# A minibinder for a seed plant DNA-binding protein

The target is a double-stranded DNA-binding family protein from Spermatophyta.

Target sequence: MADPELEAIRQRRMQELMAQRGMGNPQNSEQQKAQEDAKSDAEERRQMMLSQILSSEARERLARIALVKPEKARGVEDVILRAAQMGQIVEKVSEERLISMLEQINNQTTKQTKVTIQRRRSVLDDDD

Starting binder sequence: SMTLQELLDVLKRTPPSEMTPEQIDEMMELIRQYADVPDDDEIVDELGRHLMTLLRYKEANGL

Computed backbone of the complex, before any changes:
Amino acid sequence: MADPELEAIRQRRMQELMAQRGMGNPQNSEQQKAQEDAKSDAEERRQMMLSQILSSEARERLARIALVKPEKARGVEDVILRAAQMGQIVEKVSEERLISMLEQINNQTTKQTKVTIQRRRSVLDDDD
Amino acid sequence: SMTLQELLDVLKRTPPSEMTPEQIDEMMELIRQYADVPDDDEIVDELGRHLMTLLRYKEANGL
Repeated sequence: MADPELEAIRQRRMQELMAQRGMGNPQNSEQQKAQEDAKSDAEERRQMMLSQILSSEARERLARIALVKPEKARGVEDVILRAAQMGQIVEKVSEERLISMLEQINNQTTKQTKVTIQRRRSVLDDDD
Repeated sequence: SMTLQELLDVLKRTPPSEMTPEQIDEMMELIRQYADVPDDDEIVDELGRHLMTLLRYKEANGL
């Protein structure tokens, strides 16, 4: 049997090298690689802005949320970035303020599920 | 099947060094599945702490 620990290390190293080289296939288009680089640059700028806006504690909490609920974390980031663009953030966002924003997002999601049970579905039979 | 409380109890009692690589991956997948359900931000944060611990362990050990 192959040494599973050594083999796992080699596989991860090989996968890392392939990802780092970007597809690793000479058939890949230069345009495709340029697009991926542009997306990575934009993400870096986004994260740099967030690091300037958020306190260390808030950044750590948001990072933990992003590991578990990436879409929710992204939504919170969008709210924070929008508020910063509107000049509504005059100090770094504390962890406590971040928690309040999360609660506001949760409340908005709950409100958006306020689709009432309409009789339309039972009217499909045009009866009752 | 494992409840959220049972998952949290296992994660609290079992450091990553006592898990196999397969068990670590299973725990990470379970954490993600349960995170889709609760809107409790403290539970989400607790799950995130465990997930971050598991991820850092994998990175440190090349898993």

Every structure and binding outcome described here is a computed prediction, not a measurement.

## The middle of binder helix 3

Round 1 makes the change G48V in the starting design, where binder Gly48 only grazes target Arg64, Leu67 and Val68. The change is predicted to destabilize the complex severely and is dropped. No reliable binding pose emerges. Glycine has no side chain, so the likely explanation is that the helix lies too close to the target here to admit a branched valine.

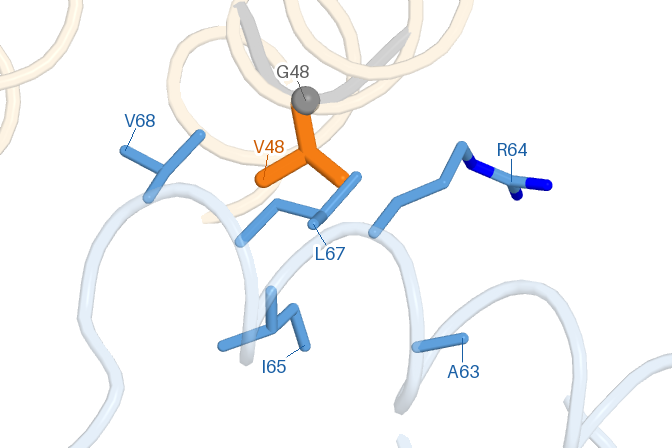
G48V laid onto the earlier pose near target Arg64, Leu67 and Val68, with the old residue gray, the new one orange and target residues blue. Throughout, dashed lines are the polar contacts of just the one model drawn; a bond that most other predictions lack is treated as absent in the text.

Round 2 tries R49E. Binder Arg49 rests against target Arg64, its positive charge close to those of target Arg61 and Arg64. Predicted stability stays about the same, so the starting design remains the running best. Glu49 still lies against Arg64 but forms no salt bridge, which suggests that relieving the repulsion is worth little by itself.

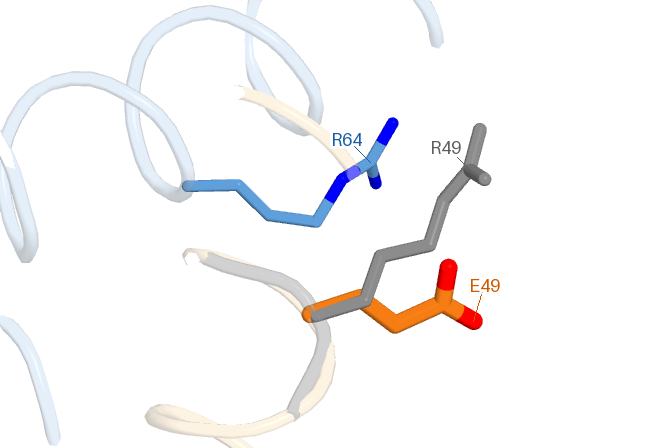
R49E beside target Arg64, with the old binder laid onto the new pose.

## Around target Lys69 and Lys72

Round 3 combines D36S + D41R. Binder Asp36, in helix 2, brushes target Lys69. Binder Asp41, in helix 3, forms a salt bridge with target Lys72, leans on Leu102 and hydrogen-bonds to Asn106. The pair is predicted to destabilize the complex and is not kept. The variant cannot be placed with confidence. An arginine facing Lys72 would plausibly turn attraction into repulsion, although the effects of the two changes cannot be separated.

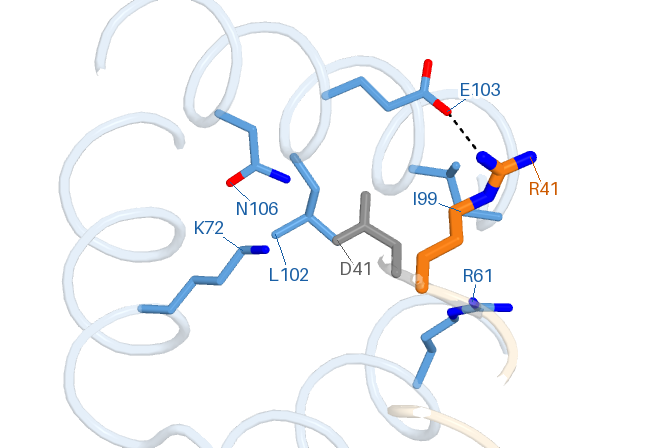
D41R among target Arg61, Lys72, Leu102 and Asn106.

Round 4 applies D41E to the same aspartate, the partner of target Lys72, Leu102 and Asn106. This change is predicted to stabilize the complex, and the variant becomes the running best. Glu41 preserves those contacts and adds a backbone hydrogen bond to target Arg61. Its extra methylene group probably lets the same negative charge reach its partners more comfortably.

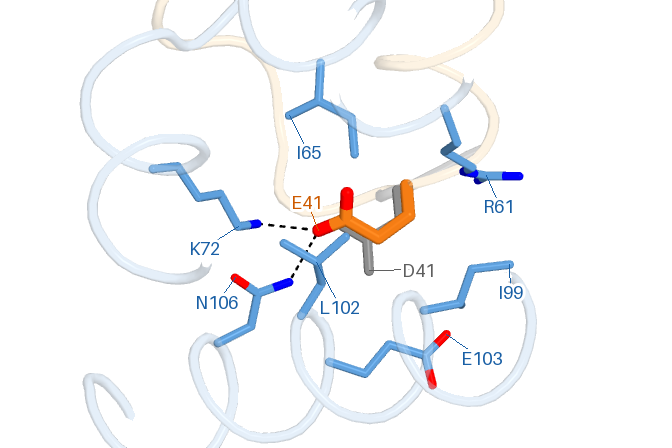
D41E with target Arg61, Lys72, Leu102 and Asn106.

## Facing target Leu67 and Val68

In round 5, G48Y puts an aromatic ring in place of the binder glycine that skims target Arg64, Leu67 and Val68. A large destabilization is predicted, and Gly48 stays. As with valine, there is no dependable pose, presumably because the side chain has nowhere to fit.

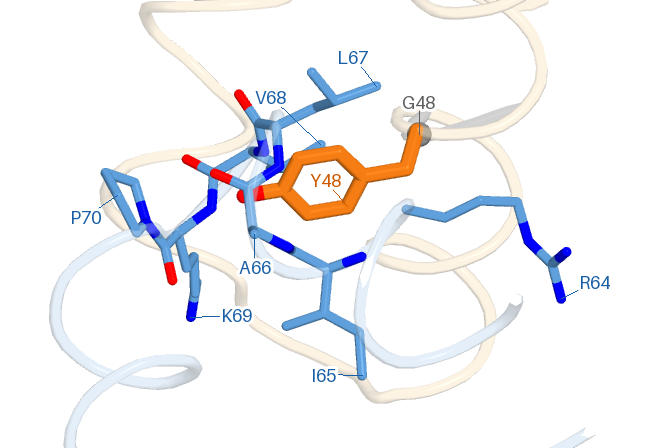
G48Y laid onto the earlier pose, near target Arg64, Leu67 and Val68.

Round 6 tests L51V, shortening a helix 3 leucine that sits against target Leu67. The modelled complex is about as stable as before, and Leu51 is retained. Val51 touches target Leu67 and Val68, while binder Met52 loses its contact with target Arg64. This nonpolar patch seems to accept either aliphatic side chain.

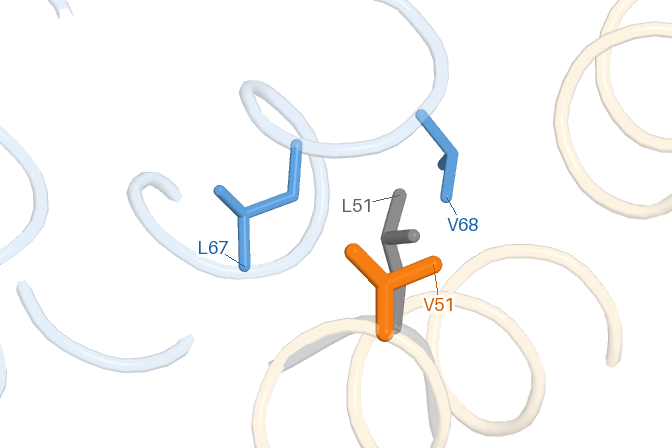
L51V beside target Leu67 and Val68, with the old binder laid onto the new pose.

## Binder helices 2 and 3 and the target's basic residues

Round 7 introduces E42L. In the running best, binder Glu42 of helix 3 makes a salt bridge with target Arg61. Leucine is predicted to destabilize the complex and is set aside. It hardly reaches Arg61, and the binder shifts on the target, suggesting that the charge pair helps hold the helix in position.

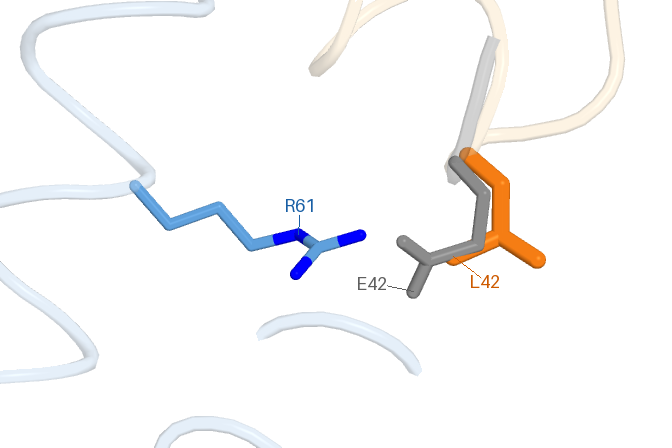
E42L beside target Arg61, with the old binder laid onto the new pose.

Round 8 makes V37W in helix 2, where binder Val37 has no consistent contact with the target. The prediction is a less stable complex, so valine remains. Trp37 finds no steady partner either, but the pose moves and binder Val44 loses contact with target Val68. The bulky ring may act indirectly, by disturbing how the binder's helices sit together.

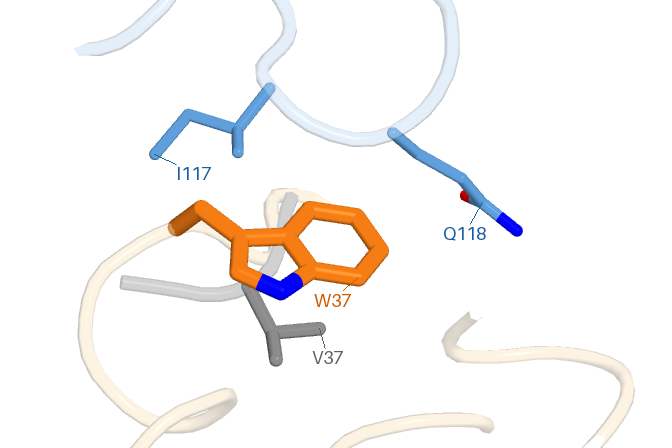
V37W with target Ile117 and Gln118, the old binder laid onto the new pose.

Round 9 pairs D36A + R49G. Binder Asp36 now has no lasting target contact, while binder Arg49 lies against the like-charged target Arg64. Together the changes are predicted to stabilize the complex, and both enter the running best. Ala36 has no steady partner, Gly49 only grazes Arg64, and binder Val44 loses contact with target Val68. These contacts do not readily explain the gain. Removing the repulsion made little difference with R49E, and neither change can be credited alone.

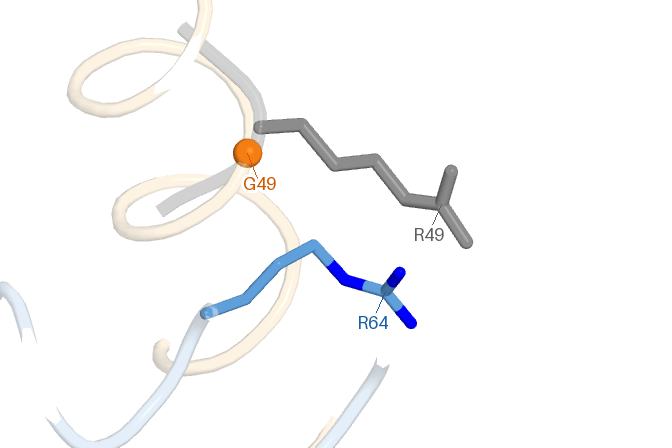
R49G next to target Arg64.

Round 10 tries D45A. Binder Asp45, in helix 3, nestles against target Arg61 and Arg64 and forms salt bridges with both. Alanine is predicted to destabilize the complex greatly, and the aspartate is kept. Ala45 still touches Arg61, but the salt bridges vanish and binder Leu55 loses contact with target Leu67. The carboxylate appears to anchor the helix to the arginine pair.

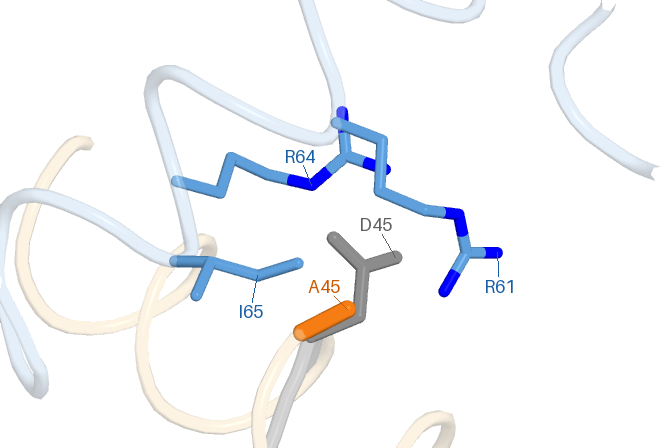
D45A with target Arg61, Arg64 and Ile65.

In round 11, E41F replaces the binder glutamate that pairs with target Lys72, rests on Leu102 and hydrogen-bonds to Asn106. The complex is predicted to be destabilized, so Glu41 stays. Phe41 lies against target Ile65, Lys72, Leu102 and Asn106, and binder Ala35 and Ala36 gain backbone hydrogen bonds to target Lys69. The broader contact apparently cannot repay the lost salt bridge and hydrogen bond at position 41.

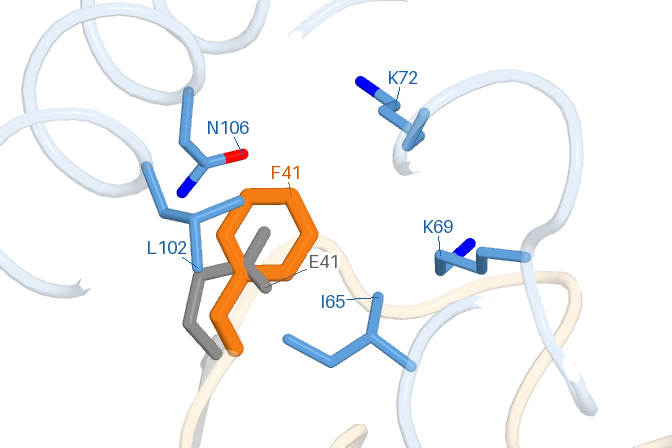
E41F among target Ile65, Lys72, Leu102 and Asn106, with the old binder laid onto the new pose.

## The loop between binder helices 2 and 3

Round 12 makes P38E at a binder proline in only glancing contact with target Lys69. Glutamate is predicted to stabilize the complex and joins the running best. Glu38 forms a backbone hydrogen bond to Lys69, as Pro38 does in the starting design. A more flexible loop may make that bond easier to form, and negative charge may suit the nearby lysine, though no salt bridge appears.

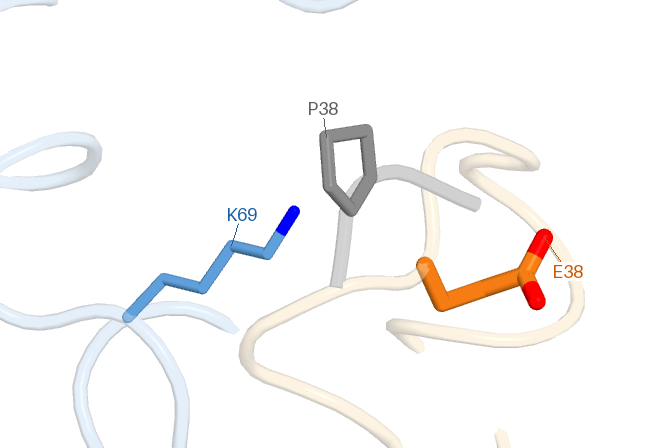
P38E beside target Lys69.

## Along binder helix 3

Round 13 tests T53I at a binder threonine with no persistent target contact. The change is predicted neither to stabilize nor to destabilize the complex appreciably, and it is not adopted. Ile53 has no steady partner either, so its added nonpolar surface probably goes unused.

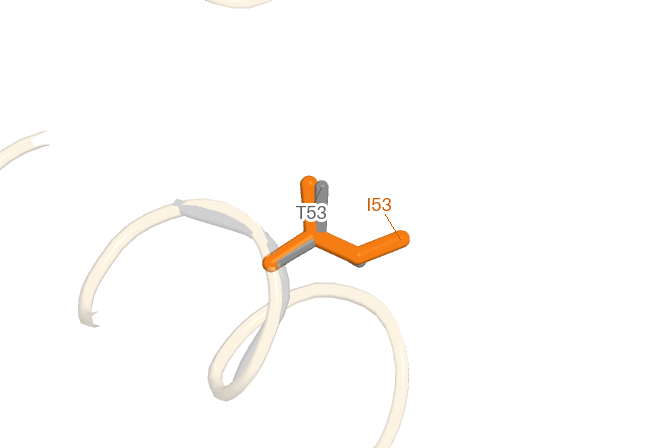
T53I, with no target residue close enough to be drawn.

Round 14 introduces M52Q where binder Met52 lies across target Ala63, Arg64 and Leu67. Computed stability is essentially unchanged, and methionine stays. Gln52 keeps only the contact with Leu67, which suggests that the others contribute little.

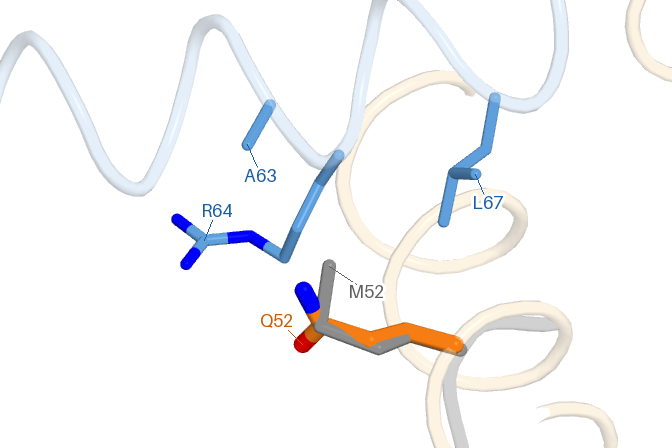
M52Q with target Ala63, Arg64 and Leu67.

Round 15 applies G48Y to the present running best, in which binder Gly48 still skims target Arg64, Leu67 and Val68. Tyrosine is again predicted to destabilize the complex sharply and is discarded. No trustworthy pose results, so the changes accepted since round 5 do not seem to have made room for the ring.

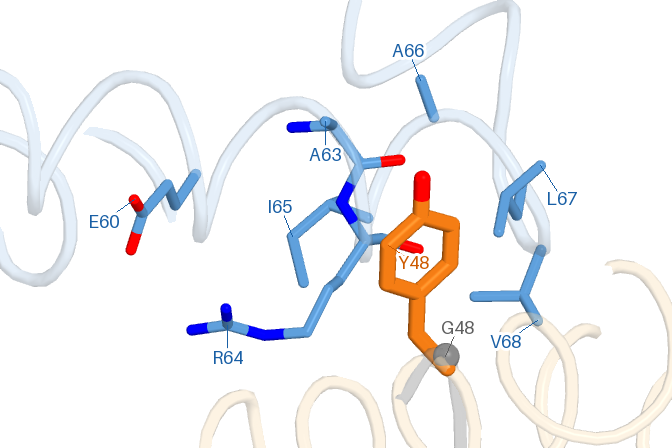
G48Y laid onto the earlier pose, near target Ala63, Arg64, Leu67 and Val68.

Round 16 combines V44L + G48Q. Binder Val44 sits against target Ile65 and Lys69, and Gly48 lightly touches target Arg64, Leu67 and Val68. The pair is predicted to destabilize the complex heavily, leaving the running best as it is. The binder has no reliable placement. Crowding at position 48 would match the valine and tyrosine results, but Leu44 may contribute too.

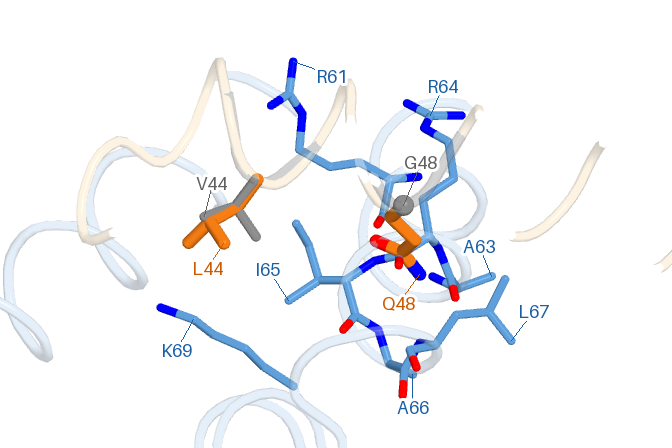
V44L + G48Q laid onto the earlier pose, near target Arg64, Ile65, Leu67 and Lys69.

## The interface as a whole

The best design overall comes from round 12 and carries D36A + P38E + D41E + R49G. Its interface is modelled with confidence, and its complex is predicted to be far more stable than that of the starting design.

Final binder sequence: SMTLQELLDVLKRTPPSEMTPEQIDEMMELIRQYAAVEDDEEIVDELGGHLMTLLRYKEANGL

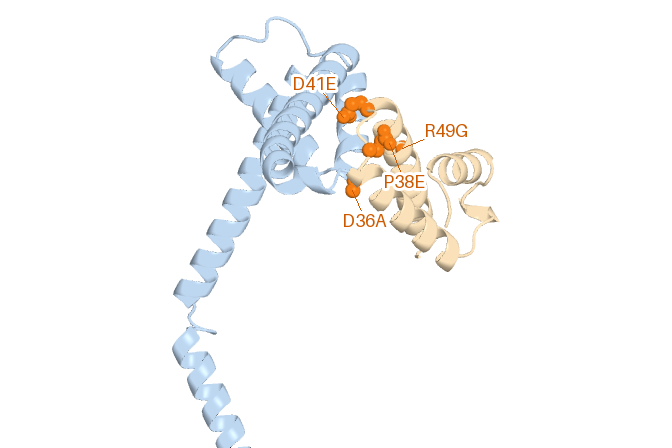
The final complex, with the target pale blue, the binder pale orange and side chains that differ from the start as orange spheres.

The predictions favor a binder that meets this target's basic residues with acidic side chains. Binder Asp45 bridges target Arg61 and Arg64, and binder Glu42 also pairs with Arg61. At position 41, facing target Lys72, Leu102 and Asn106, glutamate is preferred to aspartate or phenylalanine. In the binder's loop, Glu38 and Asp39 add backbone hydrogen bonds to target Lys69 and Asn106, respectively.

Further along helix 3, the predictions favor glycine at position 48, probably because it allows a close approach. Binder Ala35, Leu51, Met52 and Leu55 cover the nonpolar patch at target Leu67 and Val68, while binder Val44 meets target Ile65 and Lys69. There is some latitude here, with Val51, Gln52 and Ile53 each tolerated. The things to avoid are a larger residue at 48, the loss of negative charge at 41, 42 or especially 45, and a bulky ring at 37.